# Side-chain substitutions in a nanobody against a HIT domain-containing protein

The target is a HIT domain-containing protein from Coriobacteriales.

Target sequence: MSGTEPVIWSDENFEIRLPNRPHVDRDDGGHLVVYPKRDVSFRSELPVQEAQALAVLLQALEEAYLFAMRARGLDMVWLNIQDNGNWSLLTDKPRHFHVHLYGRCRTEHGQTPGQALVFPDPHSAIYDEKKQLDEGDIAAIIDRLEANIQKLASQEHGQPYPLR

Starting nanobody, numbered sequentially along the chain: QVQLQESGGGLVQAGGSLRLSCAAAGRTSGIVAMGWFRQAPGKEREFVGTMTLKDGKTYYADSVKGRFIISRDNAKNTVYLQMNSLKPEDTAVYYCAALSFNKAANRYNRYWGQGTQVTVSS

Computed backbone of the complex, before any changes:
């Protein structure tokens, strides 16, 4: 993975990055990626505590993303949260676990509304035309995310996650 | 590193107006957006509106659209929130927020002011 993608938020375990070549256009809902700071190939290689922290972060980020983008005028109805490992079949490079968040709008143009997201060949020119989330989108998402995390932190006093 | 200072809060009767100011200092060249958030007692912080500084585009929460206007001065280091037709439900601490891009670190950073109280009496 390129290390040149901007980091829009991070904590001790994870970074949220803005893809330079988003898979979903900003006006169709946009695209963010969550990376663990730990170098792992698969989700199952995360320590339990980090796997639990990831679940909580994704919950907080999902709400923030939907809320912020709706407030900014998108008719966003869903957020696909996906691990995409299929393109790693095309390279000998080490794979790095990461989680994609893709916005879904009722009026999306780059996909067929109501159908599974389809992402052709990673070298396709269709990705060159897609717009990133803009600076206002990022600001709104981060603000809501930080509020969500603060709220969750005030509710958790060392409680273990459900996997125990 | 960015410092934000709000001013202009206070007590106002319903139907009245207030204008908040937020001055940015420090490494302001990286600021890409400035905006306003508010938090009423016992409620979560909520988005009010933001301005993307590159093109001056503004976006507002539905609850304030048409009543609140974000503007900036010519130096672009200060943004304002003009609050018109105020309602008791607008009572909150109002926070200025800035989003800055640090090119060397390739990272976005969020900065917050300390907040200014707005109280709207019925």
């Amino acid at each position: 993975m390129s290390g040149t993608e901007p980091v829009i938020w991070s904590d001790e375990n994870f970074e949220i990055r803005l893809p330079n070549r988003p898979h979903v256009d900003r006006d169709d809902g946009g695209h963010l990626v969550v990376y663990p700071k730990r170098d792992v190939s698969f989700r199952s290689e995360l320590p339990v505590q980090e796997a639990q922290a990831l679940a909580v972060l994704l919950q907080a980020l999902e709400e923030a993303y939907l809320f912020a983008m709706r407030a900014r005028g998108l008719d966003m109805v869903w957020l696909n949260i996906q691990d995409n490992g299929n393109w790693s079949l095309l390279t000998d490079k080490p794979r790095h676990f990461h989680v994609h968040l893709y916005g879904r709008c009722r009026t999306e143009h780059g996909q067929t509304p109501g159908q599974a997201l389809v992402f052709p060949d990673p070298h396709s020119a269709i990705y060159d035309e897609k717009k990133q989330l803009d600076e206002g989108d990022i600001a709104a998402i981060i603000d809501r995310l930080e509020a969500n995390i603060q709220k969750l932190a005030s509710q958790e006093h060392g409680q273990p996650y459900p996997l125990r | 590193q960015v410092q934000l200072q709000e001013s202009g809060g206070g007590l106002v009767q319903a139907g009245g107006s207030l204008r908040l100011s937020c001055a940015a200092a420090g490494r302001t060249s990286g600021i890409v957006a400035m905006g306003w958030f508010r938090q009423a007692p016992g409620k979560e912080r909520e988005f009010v509106g933001t301005m993307t500084l590159k093109d001056g585009k503004t976006y507002y929460a539905d609850s304030v659209k048409g009543r609140f206007i974000i503007s900036r001065d010519n130096a672009k280091n200060t943004v304002y929130l003009q609050m018109n037709s105020l309602k008791p439900e607008d009572t909150a601490v109002y926070y200025c927020a800035a989003l800055s891009f640090n090119k060397a670190a390739n990272r976005y950073n969020r900065y917050w002011g300390q907040g200014t109280q707005v109280t709207v009496s019925s």

All structures and binding outcomes here are computed predictions, with no experimental measurement behind them.

## Step 1

The substitution Arg107Tyr altered the nanobody's CDR3. The arginine had rested against target Val7, hydrogen-bonded to Ser10 and formed a salt bridge with Glu15, all strand residues.

Predicted binding was reduced, so the starting design remained the parent sequence. Tyrosine touched Val7 and Ser10 but made neither polar interaction, and a new contact between binder Thr52 and target Glu135 did not compensate. A neutral ring probably could not replace a long, positive side chain reaching toward a carboxylate.

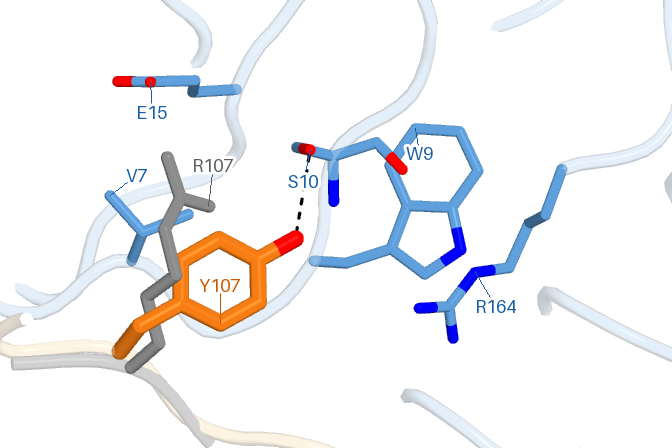
Arg107Tyr near target Val7, Ser10 and Glu15, with the old side chain in gray, the new one in orange and target residues in blue. Only one of the repeated predictions is pictured each time, with dashes for its possible hydrogen bonds; the description keeps to bonds found in a majority of the models.

## Step 2

Arg107Leu was combined with Tyr108Ser. Next to the arginine, Tyr108 had lain against target Pro6, Ile8 and Ile138, while its backbone hydrogen-bonded to that of Val7.

The variant scored far below the parent sequence and was dropped. No reliable binding arrangement emerged. Removing a charge and a large ring together may have unmoored CDR3, although their separate effects could not be resolved.

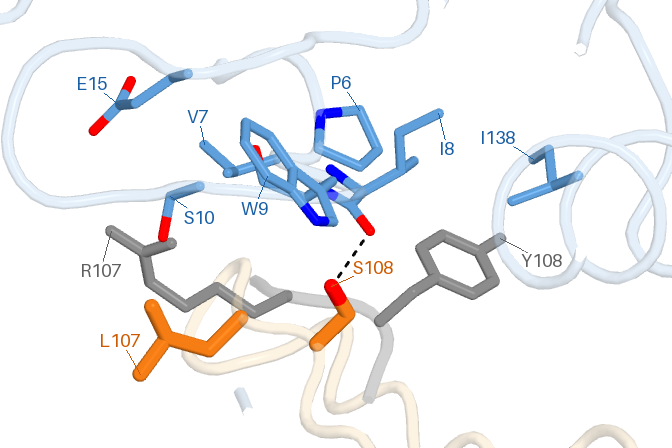
Arg107Leu and Tyr108Ser beside target Pro6, Val7, Ile8, Ser10, Glu15 and Ile138.

## Step 3

Thr52Ile changed a CDR2 residue that had only grazed Glu135 and Gly136 on a target helix.

Predicted binding was greatly improved, and this variant became the parent sequence. Isoleucine settled against Gly136. Glycine leaves the helix surface exposed, and a branched hydrocarbon probably covered it better than threonine with its polar hydroxyl. Some of the benefit may have been indirect, since binder Tyr59, originally against target Arg72, now lay by Ala139, Ala140 and Asp143.

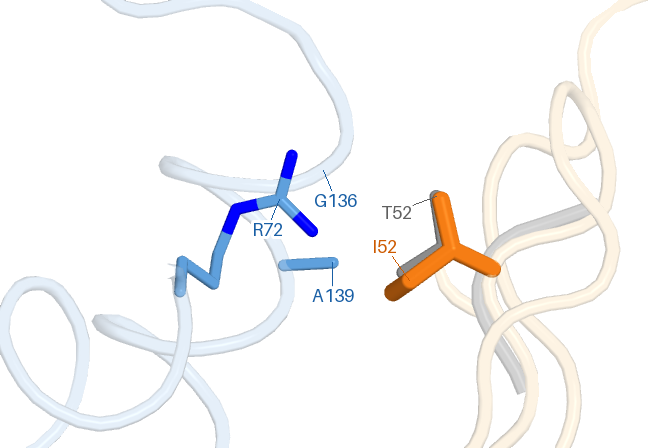
Thr52Ile near target Arg72, Gly136 and Ala139, with the earlier binder superimposed on the new pose.

## Step 4

Ile52Asn in CDR2 was paired with Leu99Ile in CDR3. The original side chains had contacted the same target helix, at Gly136 and Ala139 respectively.

This pair was predicted to bind worse and was not kept. Asn52 only brushed target Arg72 and Gly136, whereas Ile99 touched Ala139 and Ile142. Binder Asp55 also gained a salt bridge with target Arg72, and binder Tyr108 reached Ile142. Weaker nonpolar coverage of Gly136 may have outweighed these additions, but neither substitution was tested alone.

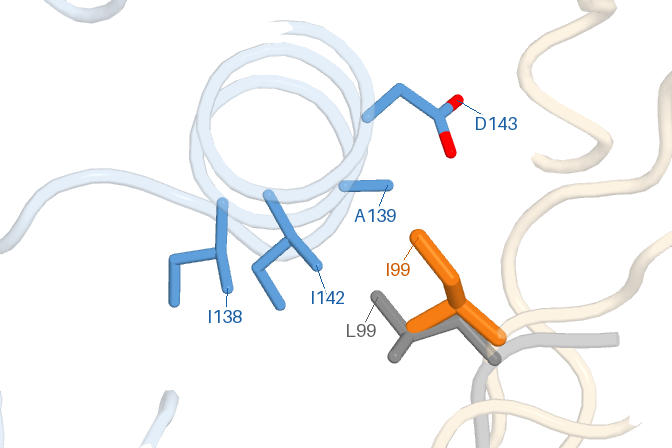
Leu99Ile beside target Ile138, Ala139, Ile142 and Asp143.

## Step 5

Asn106Ser and Tyr108Val both shortened CDR3 side chains. Asn106 had hydrogen-bonded to the backbone of target Thr4 and touched Pro6, while Tyr108 had contacted Ile8 and Ile138. Both had paired with Val7 through their backbones.

The combination was predicted to be strongly deleterious and was discarded. The hydrogen bonds survived, but Ser106 leaned on Thr4 instead of Pro6, and Val108 touched Ile8 without reaching Ile138. Backbone pairing therefore seemed insufficient without the surrounding side-chain packing, though the loss could not be assigned to either position.

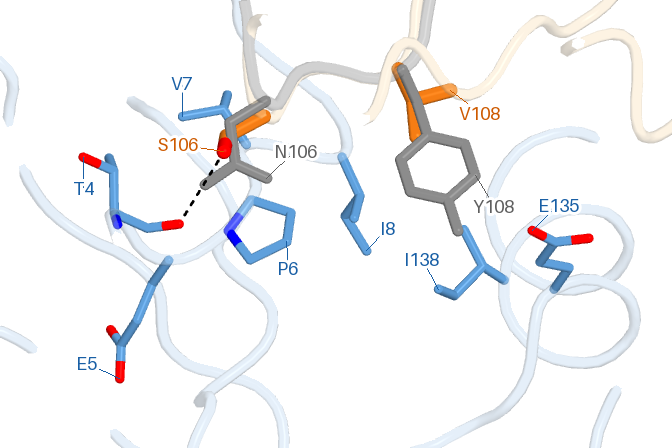
Asn106Ser and Tyr108Val with target Thr4, Pro6, Val7, Ile8 and Ile138.

## Step 6

Tyr59His replaced a CDR2 residue that had rested on target Ala140 and hydrogen-bonded to Asp143 and to the backbone of Ala139 and Ala140.

Predicted binding was essentially unchanged, and the parent sequence kept its tyrosine. Histidine retained only the packing against Ala140. Its polar ring may have suited this partly polar surface, but the contacts did not explain why losing the hydrogen bonds cost so little.

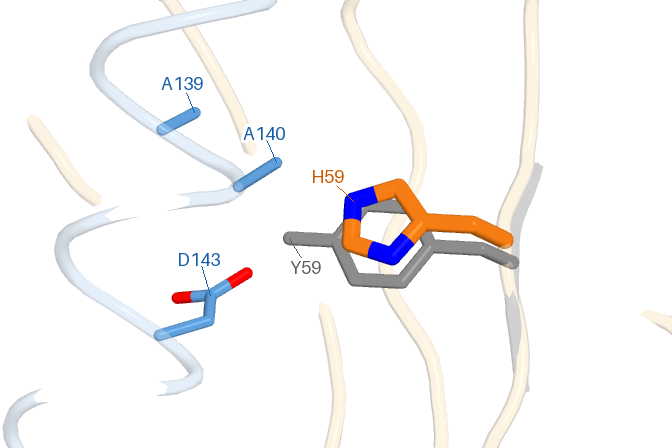
Tyr59His beside target Ala139, Ala140 and Asp143.

## Step 7

Arg107Pro and Arg110Glu replaced arginines in CDR3. Arg107 had engaged target Val7, Ser10 and Glu15, and Arg110 had formed salt bridges with Asp143 and Glu146 on the helix.

The variant was predicted to bind far worse and was set aside. The complex could not be modelled with confidence. Proline removes a charge and constrains the backbone, while glutamate would bring negative charge toward an acidic patch, so either could have been responsible.

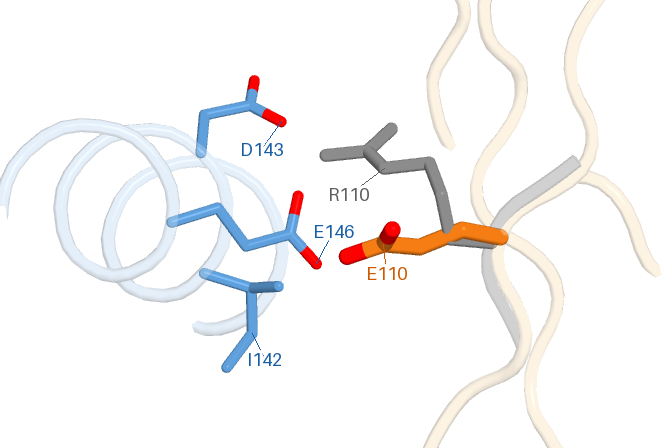
Arg110Glu near target Ile142, Asp143 and Glu146, with the variant superimposed on the earlier pose.

## Step 8

Leu99Val shortened the CDR3 side chain that had rested on target Ala139.

The substitution was predicted to be neutral, and Leu99 stayed. Valine touched Ala139 and Ile142, and binder Tyr108 also reached Ile142. This nonpolar patch apparently accepted either aliphatic shape, and the additional contacts brought no clear advantage.

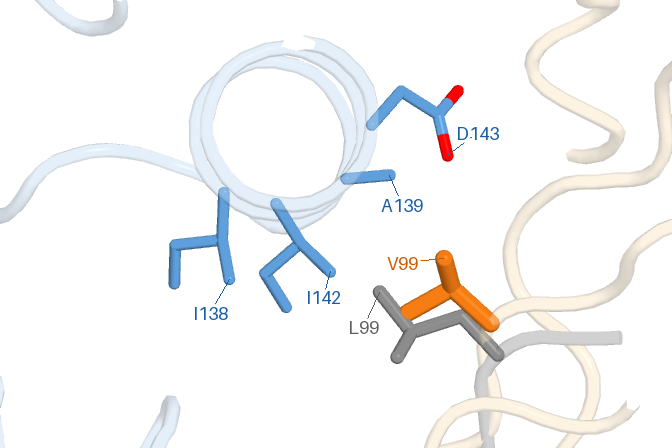
Leu99Val beside target Ile138, Ala139, Ile142 and Asp143.

## Step 9

Leu53Phe and Lys57Ser were introduced together in CDR2. Neither original residue had made a persistent contact with the target.

The variant scored above the parent sequence and replaced it, carrying both substitutions forward alongside Ile52. Phe53 still had no lasting contact, and Ser57 only grazed target Arg72, so direct contacts explained little. Removing a positive charge near that arginine, or altering the loop's shape, might have helped, but neither substitution could be credited alone.

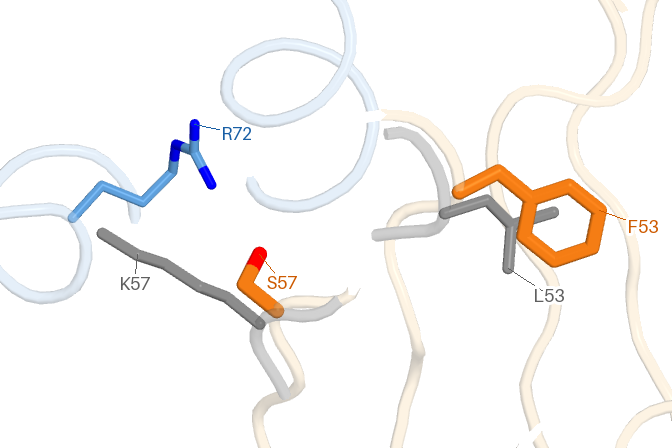
Leu53Phe and Lys57Ser shown with target Arg72.

## Step 10

Ala33Ile enlarged a CDR1 residue that had made only glancing contact with target Ala139.

Predicted binding was sharply reduced, and the alanine was retained. Ile33 pressed against target Glu135, as did binder Leu99, while binder Tyr108 gained a hydrogen bond to Glu135 and contact with Pro6. However, binder Phe47 and Thr50 lost their interactions with Asp143, and Ile52 left Gly136. The extra bulk probably displaced the nanobody along the helix, trading useful contacts for poorer ones.

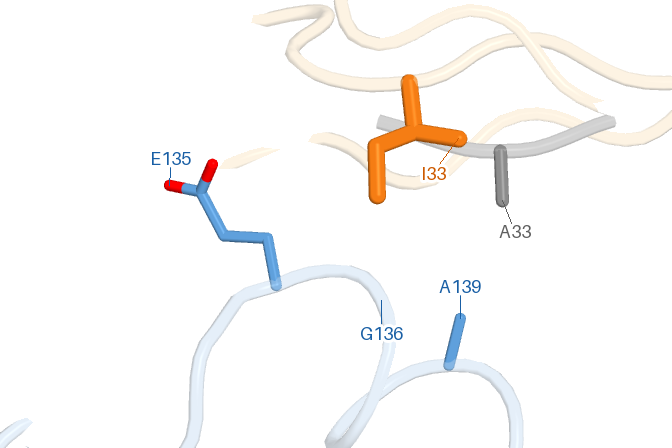
Ala33Ile beside target Glu135, Gly136 and Ala139.

## Step 11

Tyr59Phe removed the hydroxyl from the CDR2 tyrosine. In this parent sequence, Tyr59 had packed against target Ala140 and Asp143 and hydrogen-bonded to Asp143 and the backbone of Ala139 and Ala140.

Phenylalanine was predicted to be deleterious and was not adopted. Its ring contacted target Phe67, Ala71 and Ala140, with no hydrogen bonds. Histidine had lost those bonds without a clear penalty, so the likelier problem was a wholly nonpolar ring at a partly polar site.

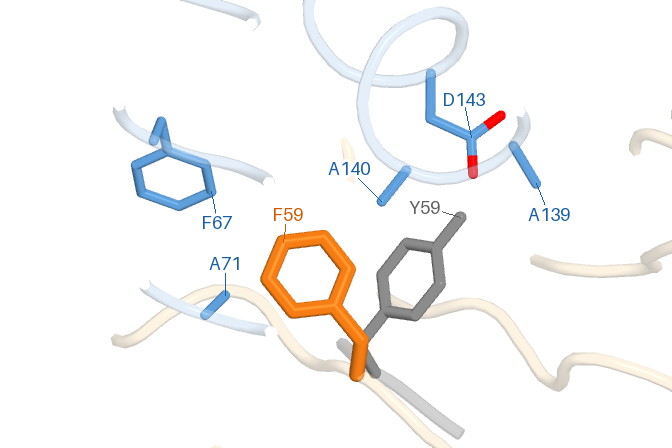
Tyr59Phe among target Phe67, Ala71, Ala139, Ala140 and Asp143.

## Step 12

Arg110Asn put a short, neutral amide in place of the CDR3 arginine that had paired with target Asp143 and Glu146.

This variant scored far below the parent sequence and went no further. The nanobody adopted a different pose, with Asn110 touching target Pro6 and hydrogen-bonding to the backbone of Val7. The salt bridges had probably helped orient the binder, which would also fit the result of step 7.

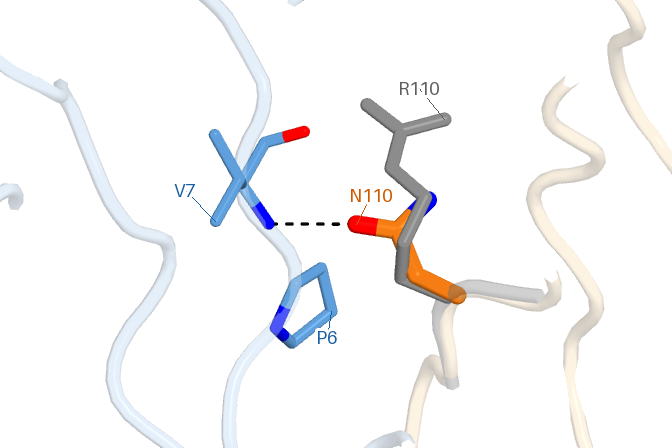
Arg110Asn near target Pro6 and Val7, with the earlier binder superimposed on the new pose.

## Step 13

Tyr59Thr exchanged the CDR2 ring, which had engaged target Ala139, Ala140 and Asp143, for a small hydroxyl-bearing side chain.

The variant was predicted to bind worse, leaving the parent sequence as it was. Thr59 made no consistent target contact, and binder Thr50 lost its hydrogen bond to Asp143, although binder Leu99 gained contact with Ile138. Threonine was presumably too short to reach the helix, so polarity alone did not suffice.

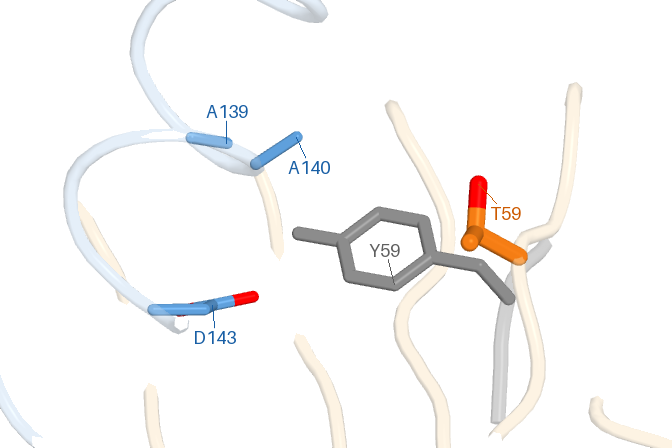
Tyr59Thr near target Ala139, Ala140 and Asp143.

## Step 14

Ser29Asp in CDR1 accompanied Ile52Val in CDR2. Ser29 had lacked any stable target contact, while Ile52 had covered target Gly136.

The pair scored about level with the parent sequence and was not carried forward. Asp29 likewise formed no stable contact, and Val52 still lay against Gly136. Unless the substitutions offset each other, a smaller branched hydrocarbon seemed adequate there.

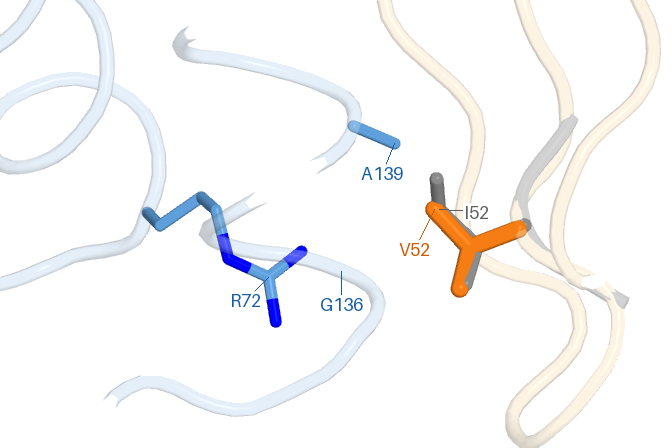
Ile52Val near target Arg72, Gly136 and Ala139.

## Step 15

Arg107Gly and Tyr108Phe were made together in CDR3. The arginine had engaged target Val7, Ser10 and Glu15, and the tyrosine had contacted Ile8, Ile138 and the Val7 backbone.

Predicted binding was reduced, and neither substitution was kept. Phe108 preserved the tyrosine's contacts, whereas Gly107 scarcely reached Val7 and lost the polar interactions. The missing arginine was the likelier cause, in line with step 1, although a role for the tyrosine hydroxyl could not be excluded.

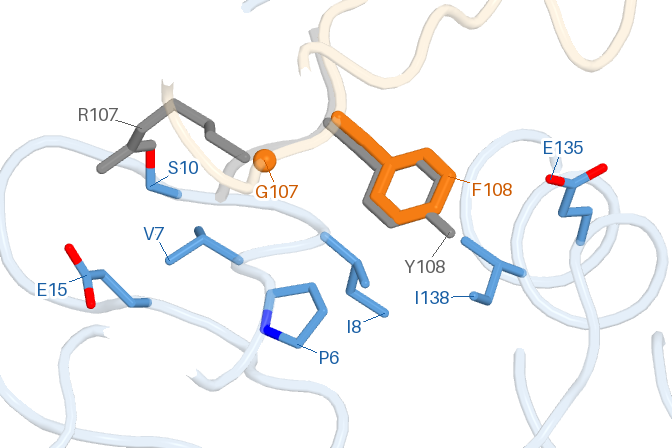
Arg107Gly and Tyr108Phe with target Val7, Ile8, Ser10, Glu15 and Ile138.

## Step 16

Thr50Glu altered a CDR2 residue that had hydrogen-bonded to target Asp143.

The substitution was predicted to be highly deleterious, so threonine stayed. Glu50 placed its negative charge close to Asp143, and binder Tyr59 lost its hydrogen bond to the Ala139 backbone. Repulsion between the carboxylates probably replaced a favorable interaction and disturbed its neighbors.

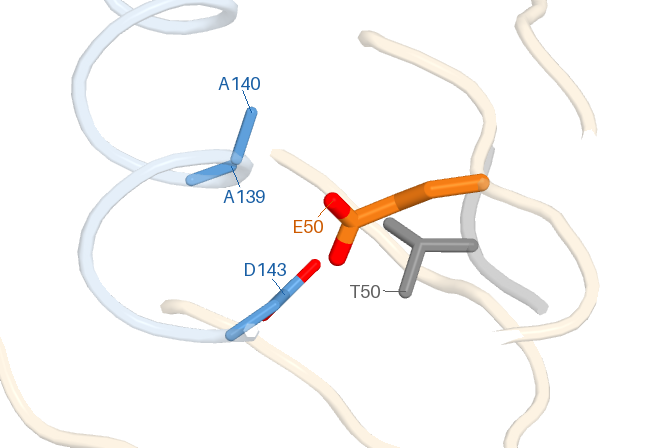
Thr50Glu beside target Ala139, Ala140 and Asp143.

## Step 17

Tyr108Asp replaced the CDR3 residue whose ring had spanned target Ile8 and Ile138 and whose backbone had paired with Val7.

The variant was predicted to bind much worse and was dropped. It yielded no dependable pose. A small, charged side chain probably could not occupy the nonpolar space between strand and helix. This agreed with the large losses in the combinations containing Ser108 or Val108.

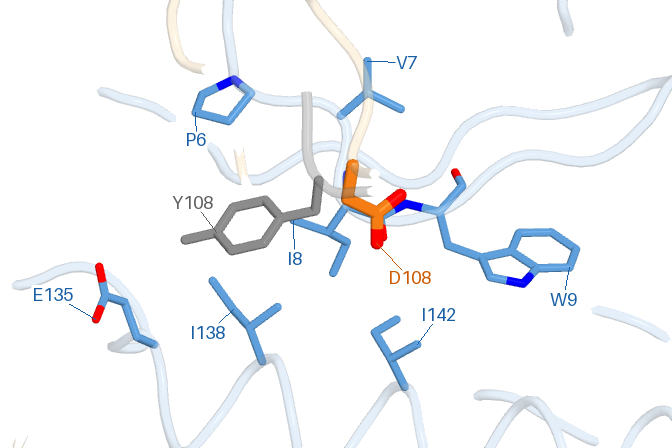
Tyr108Asp near target Pro6, Val7, Ile8 and Ile138, with the variant superimposed on the earlier pose.

## Step 18

Tyr59Trp enlarged the CDR2 ring that had packed and hydrogen-bonded around target Ala139, Ala140 and Asp143.

Tryptophan scored below the parent sequence and was not retained. It touched target Phe67 and Ala140 but formed no hydrogen bonds. As with phenylalanine, a largely hydrophobic ring seemed a poorer match than tyrosine or histidine.

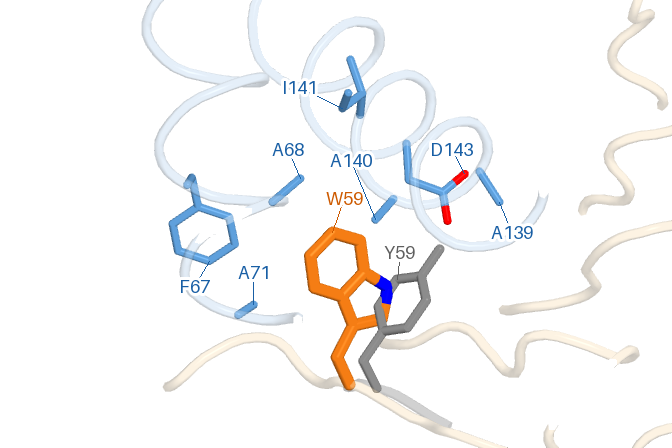
Tyr59Trp among target Phe67, Ala139, Ala140 and Asp143.

## What the predictions favor

The best design came from step 9 and carried Thr52Ile, Leu53Phe and Lys57Ser. It was predicted to bind far better than the starting nanobody, with a confidently modelled interface.

Final sequence: QVQLQESGGGLVQAGGSLRLSCAAAGRTSGIVAMGWFRQAPGKEREFVGTMIFKDGSTYYADSVKGRFIISRDNAKNTVYLQMNSLKPEDTAVYYCAALSFNKAANRYNRYWGQGTQVTVSS

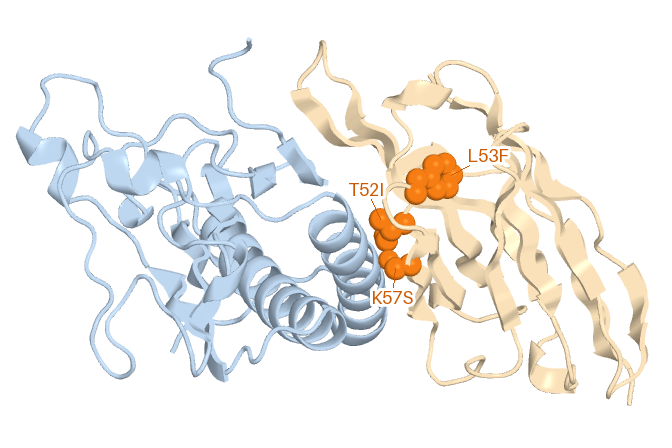
The whole final complex, with the target in pale blue, the binder in pale orange and side chains that differ from the start as orange spheres.

Along the target's N-terminal strand, the predictions favor CDR3 backbone pairing with Val7 through binder positions 106 and 108. They favor arginine at 107 for target Ser10 and Glu15, and an aromatic ring at 108 spanning Ile8 and Ile138.

On the target helix, they favor a branched nonpolar residue at binder position 52 over Gly136, a small one at 33, and leucine or valine at 99 against Ala139. The acidic stretch suits Arg110 opposite Asp143 and Glu146, Thr50 as a neutral hydrogen-bond donor to Asp143, and a polar ring at 59, either tyrosine or histidine. Binder Phe53 and Ser57 were favorable as a pair, for uncertain reasons. The modelled contacts of binder Val32 with Glu135, Phe37 and Phe47 with Asp143, and Glu44 with Ser154 were never tested by substitution.

The predictions argue against negative charge near target Asp143, removal of either CDR3 arginine at 107 or 110, bulk at binder position 33, and small or charged residues at 108. Added contacts offered no predicted benefit when they came at the expense of these anchors.